# Mutating a nanobody against a Chryseobacterium ankyrin repeat protein

The target was an ankyrin repeat domain-containing protein from Chryseobacterium, possibly just one domain of it. The site combined a largely hydrophobic helical surface with neighbouring loops.

Target sequence: MILFSCSDFGLRSHKKQNREQYPPQKLFEGIQLQAAQKIFDEDNSGLENMINTQPEIINQLSEKKGYTLFLYATMLENIKGMEVLLQKGADPNIITPDLLVLRFRRQ

Starting nanobody (VHH), 114 residues: QVQLVETGGGLVQPGGSLRLSCTASGFTGNSNFMTWYRQAPGKQRELVAVINTLIDITNYTDSVRGRFTISRDNTKNMVYLQMNSLKPEDTAVYYCNVFRNESWGQGTQVTVSS

Predicted starting complex, target first:
């Protein structure tokens, strides 16, 4: 019961590891890369502006790795970015072949 | 038509704990993505915690990270929020939600006051 509070520290250390190993250019291209960079930089108003002008990118799977912007925000633990994306119609049920990478962030 | 019922709020002293529960009914599918939001008086509703069972992940806003834990009953559309080390700034009405639902329940009031 109480021991599971320590698992939250592992989750935060995975945020740092994910930022180091998965810069946005590794996963995204084109206009989506620019939006992913806003997620990485935690520039959430810039993210919102980009989605407003290019709404088709919100649920698009990237060509490089099949990631959505929402999955990327999840991976980087950017909750405010996730909130922006949800408000703009992001679908958290769209999954990527690299599910194992995301599951390891909890351990 | 989804119906959301939040329970478990109350008055608690700083440093105390509360466990919120959310029952979602009327949902025709299995919701893998469930959320908790909160709204303090005069402020916009803000996302506090998410759980995504498709990818086995939880995320939290920075102000509650390490103090709050979102969890889910794997067999039901129920979600919980365990709130520890409560602070006066956690005072708000707490709401749960599921993906694609634009309506809200009545919420549950959490008041942290000495």
């Amino acid at each position: 019961m109480i021991l599971f509070s320590c698992s939250d520290f592992g989750l935060r250390s995975h945020k740092k590891q994910n930022r180091e190993q998965y810069p946005p250019q590794k996963l995204f291209e084109g206009i989506q890369l620019q939006a992913a960079q806003k997620i990485f930089d935690e520039d959430n108003s810039g993210l919102e502006n980009m989605i407003n002008t290019q709404p088709e990118i919100i649920n698009q799977l990237s060509e490089k790795k099949g990631y959505t912007l929402f999955l990327y925000a999840t991976m980087l633990e950017n909750i405010k970015g996730m909130e922006v994306l949800l408000q703009k119609g992001a679908d958290p049920n769209i999954i990527t072949p690299d599910l194992l990478v995301l599951r390891f962030r909890r351990q | 038509q989804v119906q959301l019922v939040e329970t478990g709020g109350g008055l608690v002293q700083p440093g105390g704990s509360l466990r919120l529960s959310c029952t979602a009914s009327g949902f025709t599918g299995n919701s893998n993505f469930m959320t908790w939001y909160r709204q303090a008086p005069g402020k916009q509703r803000e996302l506090v915690a998410v759980i995504n069972t498709l990818i086995d992940i939880t995320n939290y806003t920075d102000s509650v990270r390490g103090r709050f834990t979102i969890s889910r009953d794997n067999t039901k559309n129920m979600v919980y929020l365990q709130m520890n080390s409560l602070k006066p700034e956690d005072t708000a009405v707490y709401y749960c939600n599921v993906f694609r639902n634009e309506s809200w329940g009545q919420g549950t009031q959490v008041t942290v006051s000495s």

All structures and outcomes were computed, with binding judged from predicted complexes rather than measured. Numbering is sequential along each chain, not by an antibody scheme. Each mutant was built on the current lead, the best design so far, and compared with it.

## 1. T58W/F99R

Binder Thr58 in CDR2 grazed target Leu11, and Phe99 in CDR3 rested on target Asp91 and Pro92. T58W/F99R likely made the binder much looser, with no reliable bound model. Added bulk at 58 or losing the ring against proline could have been responsible.

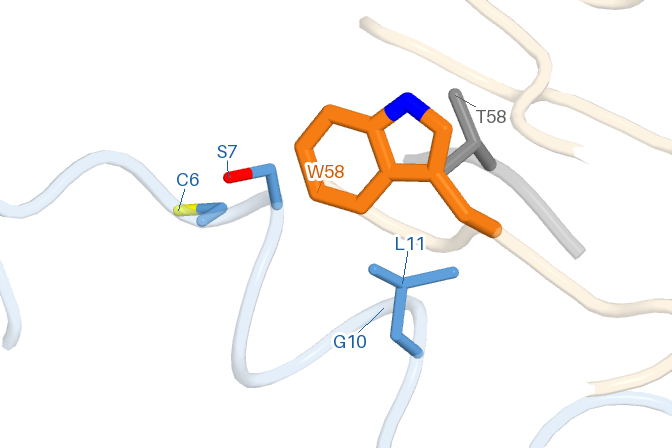
T58W near target Cys6, Ser7, Gly10 and Leu11, with the old side chain gray, the new one orange and target residues blue. In every panel, a dashed line is a polar contact in that particular model; only those that persist from model to model count as bonds in the text.

## 2. V50L/N59H

In CDR2, Val50 touched target Met82, and Asn59 touched target Glu77 and Met82. Predicted affinity fell steeply for V50L/N59H, and its placement became uncertain. Both replacements were larger and may have crowded the methionine.

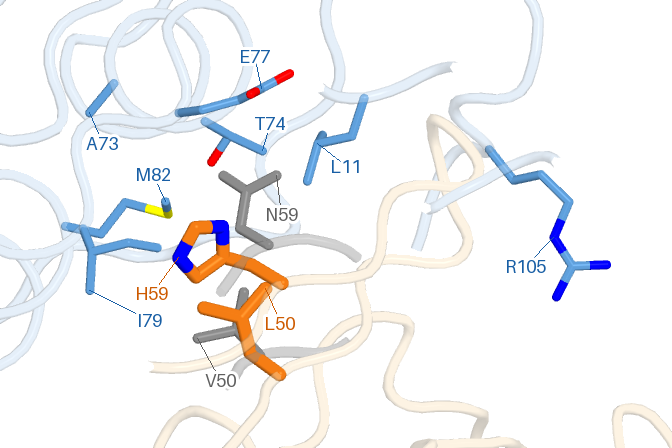
V50L/N59H near target Thr74, Glu77, Ile79 and Met82.

## 3. F33V/V50R

Phe33 in CDR1 lay against target Phe70, Met82, Leu86 and Pro92, with binder Val50 also meeting Met82. F33V/V50R showed greatly reduced predicted binding and no dependable pose. Valine may have underfilled this hydrophobic patch, or arginine's charge may have suited it poorly.

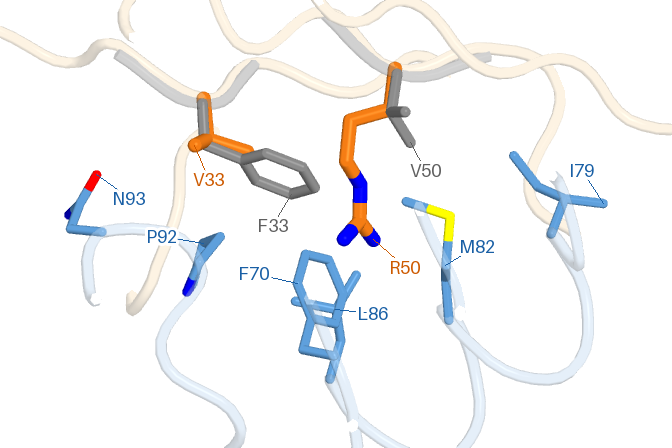
F33V/V50R laid onto the earlier design's pose, near target Phe70, Met82, Leu86 and Pro92.

## 4. F33L/R100W

Phe33 covered that same patch, while Arg100 in CDR3 only brushed target Asp91. F33L/R100W was predicted to bind far more loosely and could not be placed reliably. Leucine kept position 33 hydrophobic, whereas tryptophan replaced a positive charge near an acid with a bulky ring, making it the likelier suspect.

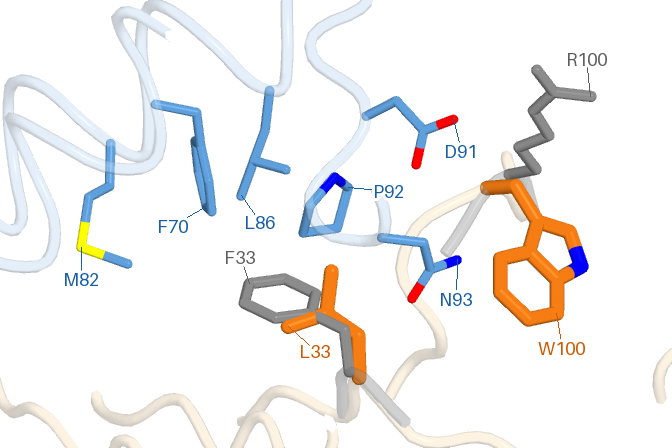
F33L/R100W laid onto the earlier design's pose, near target Phe70, Leu86, Asp91 and Pro92.

## 5. N59I/F99I

Asn59 adjoined target Glu77 and Met82, and Phe99 adjoined target Asp91 and Pro92. Computed affinity dropped sharply for N59I/F99I, leaving no credible pose. Branched hydrocarbons perhaps substituted poorly for the polar amide, the flat ring or both.

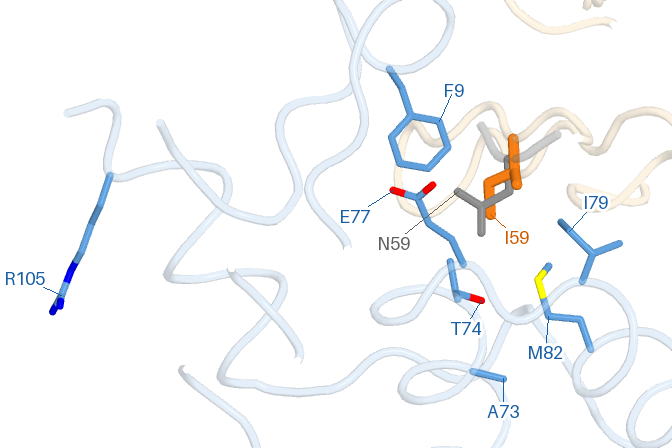
N59I near target Thr74, Glu77, Ile79 and Met82.

## 6. N59H/F99L

The same binder positions, facing target Glu77/Met82 and Asp91/Pro92, received histidine and leucine. N59H/F99L showed much weaker modelled binding, without a settled pose. N59H had now appeared in two unfavourable pairs, though never alone, so the lost ring at 99 remained an equally plausible cause.

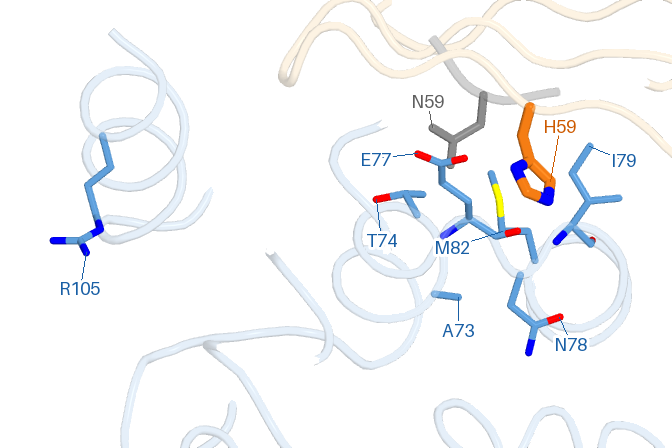
N59H near target Thr74, Glu77, Ile79 and Met82.

## 7. L54V

Leu54 in CDR2 nestled against target Asn93 and Ile95. L54V likely loosened binding severely, and no trustworthy pose emerged. This single mutation preserved hydrophobicity, suggesting that leucine's reach or shape mattered.

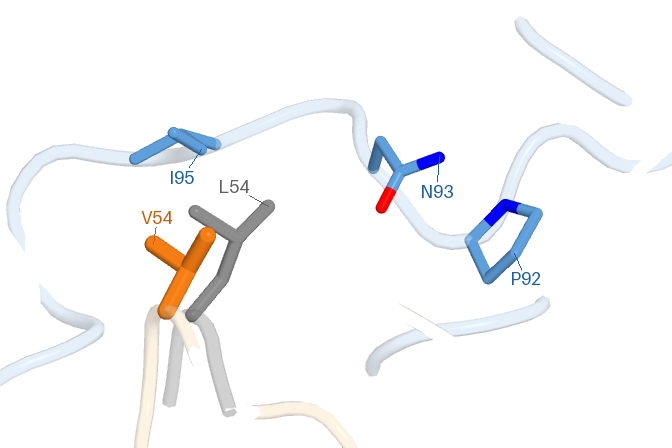
L54V near target Pro92, Asn93 and Ile95.

## 8. I57L/F99W

Ile57 in CDR2 contacted target Thr74, and Phe99 lay on target Asp91 and Pro92. Predicted affinity fell for I57L/F99W. Leu57 still met Thr74, and Trp99 extended its contacts to target Ala90. However, the pose shifted: binder Thr61 reached target Ile79, while binder Arg65 left target Arg12. The larger ring may have displaced the nanobody, although its effect was not isolated.

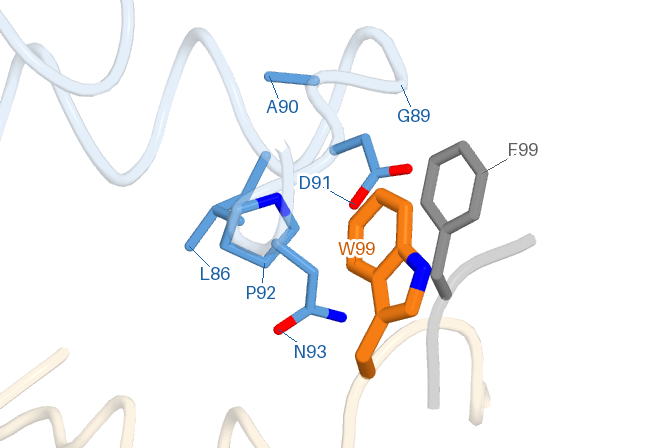
F99W near target Ala90, Asp91 and Pro92.

## 9. L54R/I57S

Leu54 touched target Asn93 and Ile95, and Ile57 touched target Thr74. L54R/I57S showed far poorer predicted binding, with no convincing complex. Given the L54V result, losing leucine could have sufficed, and serine's contribution remained unknown.

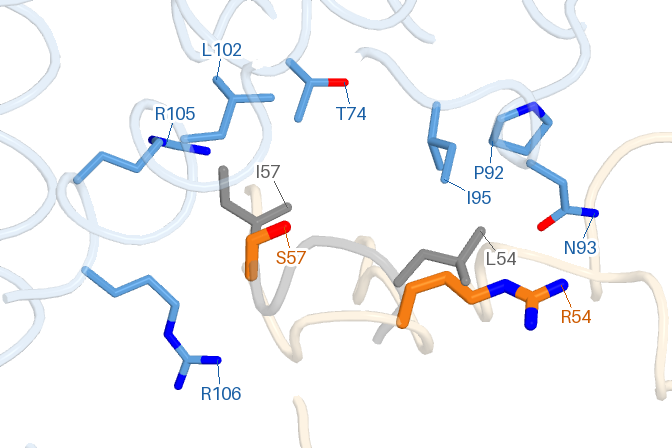
L54R/I57S laid onto the earlier design's pose, near target Thr74, Asn93 and Ile95.

## 10. F33K/N59T

Phe33 occupied the hydrophobic patch around target Phe70 and Leu86, and Asn59 bordered target Glu77 and Met82. F33K/N59T likely made a much looser binder, whose position was unresolved. Burying lysine's charge would be costly, although threonine may also have contributed.

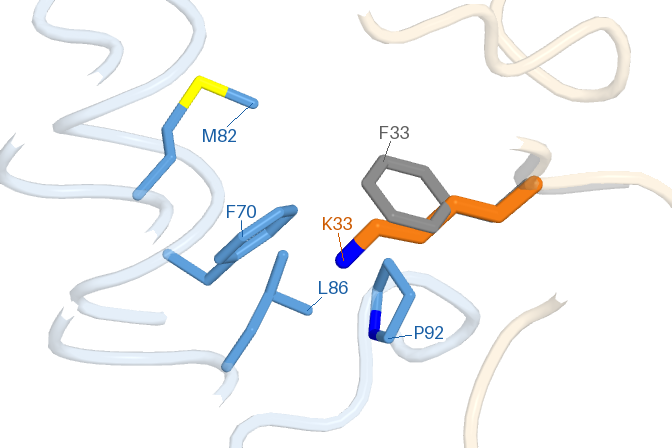
F33K laid onto the earlier design's pose, near target Phe70, Met82, Leu86 and Pro92.

## 11. I57T

Ile57 leaned on target Thr74. Predicted affinity rose for I57T, which became the current lead. Thr57 retained that contact, and binder Asp56 gained a salt bridge to target Arg103. Binder Asn52 lost its hydrogen bond to the target Pro92 backbone, while binder Asn59 and Arg65 stopped packing against target Glu77 and Arg12, respectively. These mixed changes did not clearly explain the gain, but a smaller, polar, still branched residue may have let CDR2 settle better.

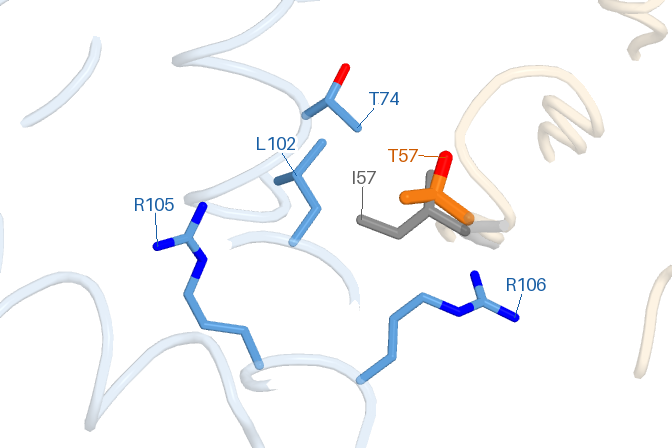
I57T near target Thr74, Leu102, Arg105 and Arg106.

## 12. F99Y/R100K

In the I57T lead, Phe99 rested on target Asp91 and Pro92, and Arg100 formed a salt bridge with Asp91. F99Y/R100K showed improved predicted binding and was carried forward. Tyr99 kept the ring's contacts, whereas Lys100 had no persistent partner, so the salt bridge appeared dispensable. Tyrosine's hydroxyl might suit this polar loop, but the contacts credited neither mutation.

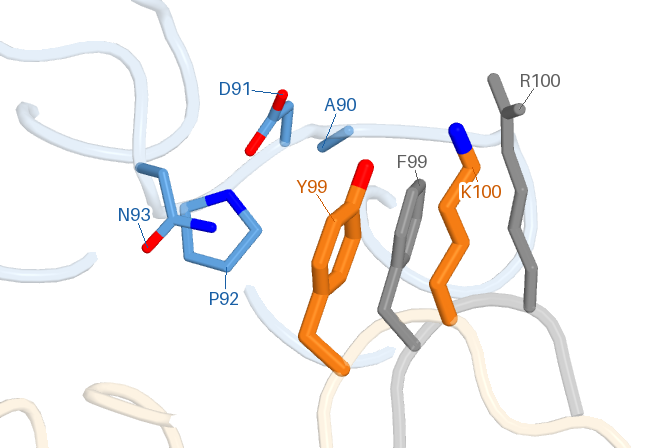
F99Y/R100K near target Ala90, Asp91, Pro92 and Asn93.

## 13. N32T/I55T

Asn32 in CDR1 lightly touched target Asn93, and Ile55 in CDR2 sat against target Phe4 and Ile95. N32T/I55T likely weakened binding greatly, yielding no reliable pose. Threonine may have removed useful hydrophobic surface at 55 or a useful amide at 32.

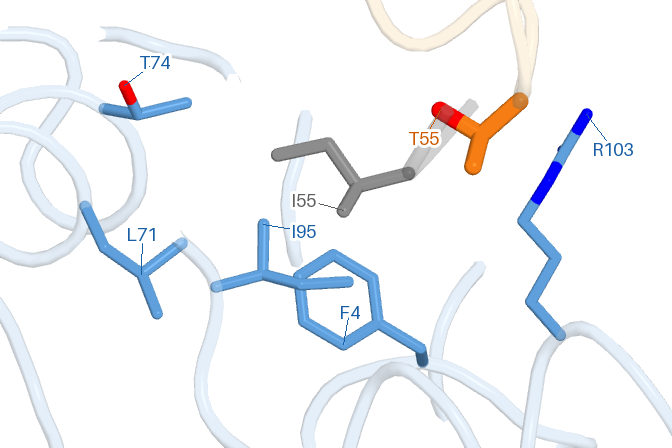
I55T laid onto the earlier design's pose, near target Phe4, Ile95 and Arg103.

## 14. L54I

Leu54 contacted target Asn93 and Ile95, and its backbone hydrogen-bonded to target Arg103. Computed affinity fell for L54I. Ile54 kept the packing, but the backbone bonds from binder positions 53 and 54 to Arg103 disappeared. Branching next to the backbone, as in valine, may have disturbed the loop.

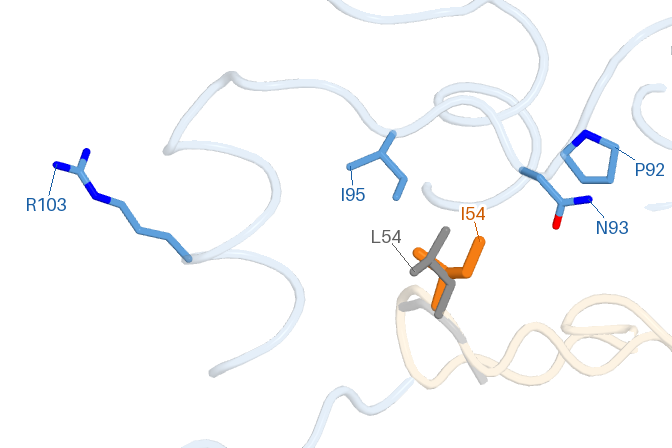
L54I near target Pro92, Asn93, Ile95 and Arg103.

## 15. L54F

Leu54 again started against target Asn93 and Ile95, with its backbone bonded to target Arg103. L54F showed greatly reduced predicted binding. Phe54 preserved the Ile95 contact and the hydrogen bond but lost Asn93. With smaller, isomeric and larger residues all disfavoured, the position seemed to select leucine's particular shape.

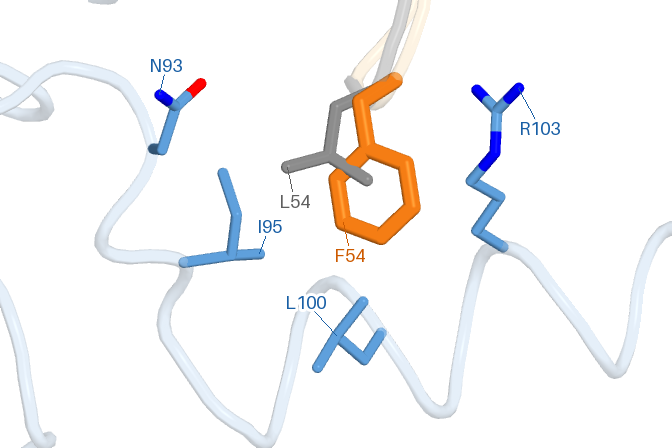
L54F near target Asn93, Ile95, Leu100 and Arg103.

## 16. F33L/T53A

Phe33 now touched target Phe70, Leu86 and Pro92, and the backbone of Thr53 in CDR2 hydrogen-bonded to target Arg103. F33L/T53A likely made the binder tighter and became the current lead. Leu33 maintained the hydrophobic contacts, while Ala53 had no lasting partner. Binder Asn32 gained a hydrogen bond to target Asn93, and binder Val50 reached target Ile79. The smaller residues perhaps allowed closer seating, though neither was tested alone. The setback in mutant 4 therefore probably reflected R100W or the different background.

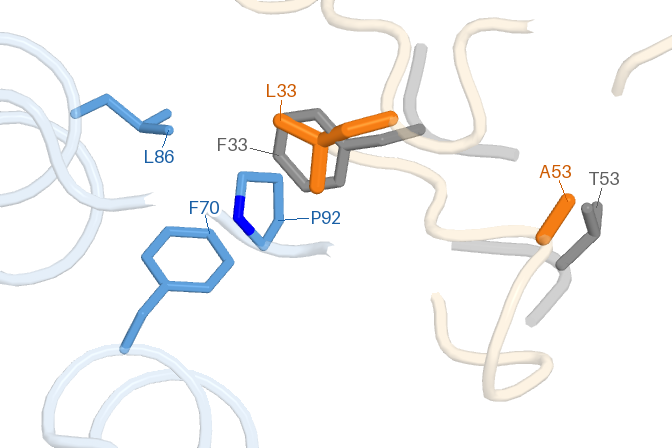
F33L/T53A near target Phe70, Leu86 and Pro92.

## 17. V50H/N59A

Val50 lay against target Ile79 and Met82, while Asn59 touched Met82 and hydrogen-bonded to the target Thr74 backbone. Predicted affinity fell steeply for V50H/N59A, and no dependable pose remained. Histidine may have crowded the hydrophobic surface, and alanine could not supply the side-chain hydrogen bond.

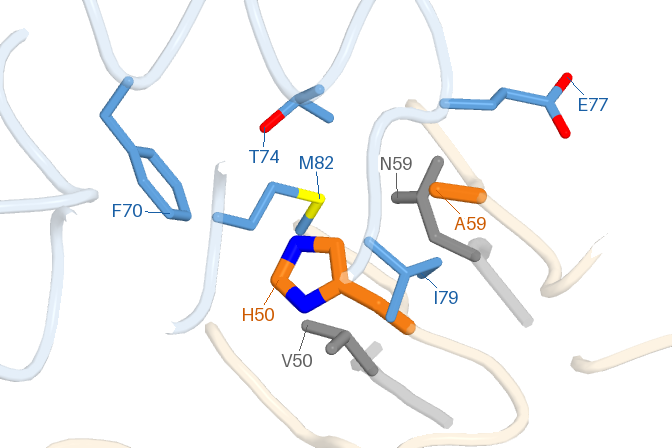
V50H/N59A near target Thr74, Glu77, Ile79 and Met82.

## The final design and what the target favours

Mutant 16 was best overall, carrying F33L/T53A/I57T/F99Y/R100K. It was predicted to bind far better than the starting nanobody, with a confidently modelled interface.

Final sequence: QVQLVETGGGLVQPGGSLRLSCTASGFTGNSNLMTWYRQAPGKQRELVAVINALIDTTNYTDSVRGRFTISRDNTKNMVYLQMNSLKPEDTAVYYCNVYKNESWGQGTQVTVSS

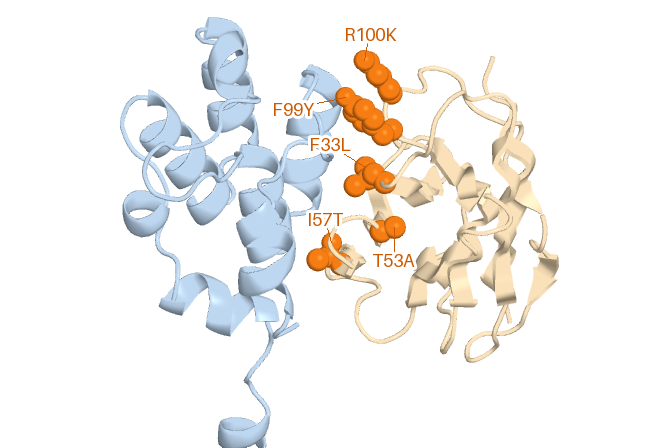
The final complex, with the target pale blue, the binder pale orange and side chains differing from the start shown as orange spheres.

The predictions favoured a hydrophobic centre: binder Leu33 against target Phe70, Leu86 and Pro92, compact Val50 against target Ile79 and Met82, and framework Leu47 against target Ile79 and Glu83. The clearest preferences, from single mutations, were leucine at 54, finally contacting target Asn93, Ile95 and Leu100, and threonine over isoleucine at 57, beside target Thr74.

Around this centre, the models favoured a single aromatic ring at 99 over target Asp91 and Pro92. They also retained polar links from binder Asn32 to target Asn93, binder Asn59 to the target Thr74 backbone, and binder Arg65 to target Glu77.

The predictions argued most directly against replacing Leu54. Paired mutations suggested, less firmly, avoiding charge or a very small residue at 33, larger residues at 50, replacement of Asn59, tryptophan at 58, 99 or 100, and non-aromatic residues at 99.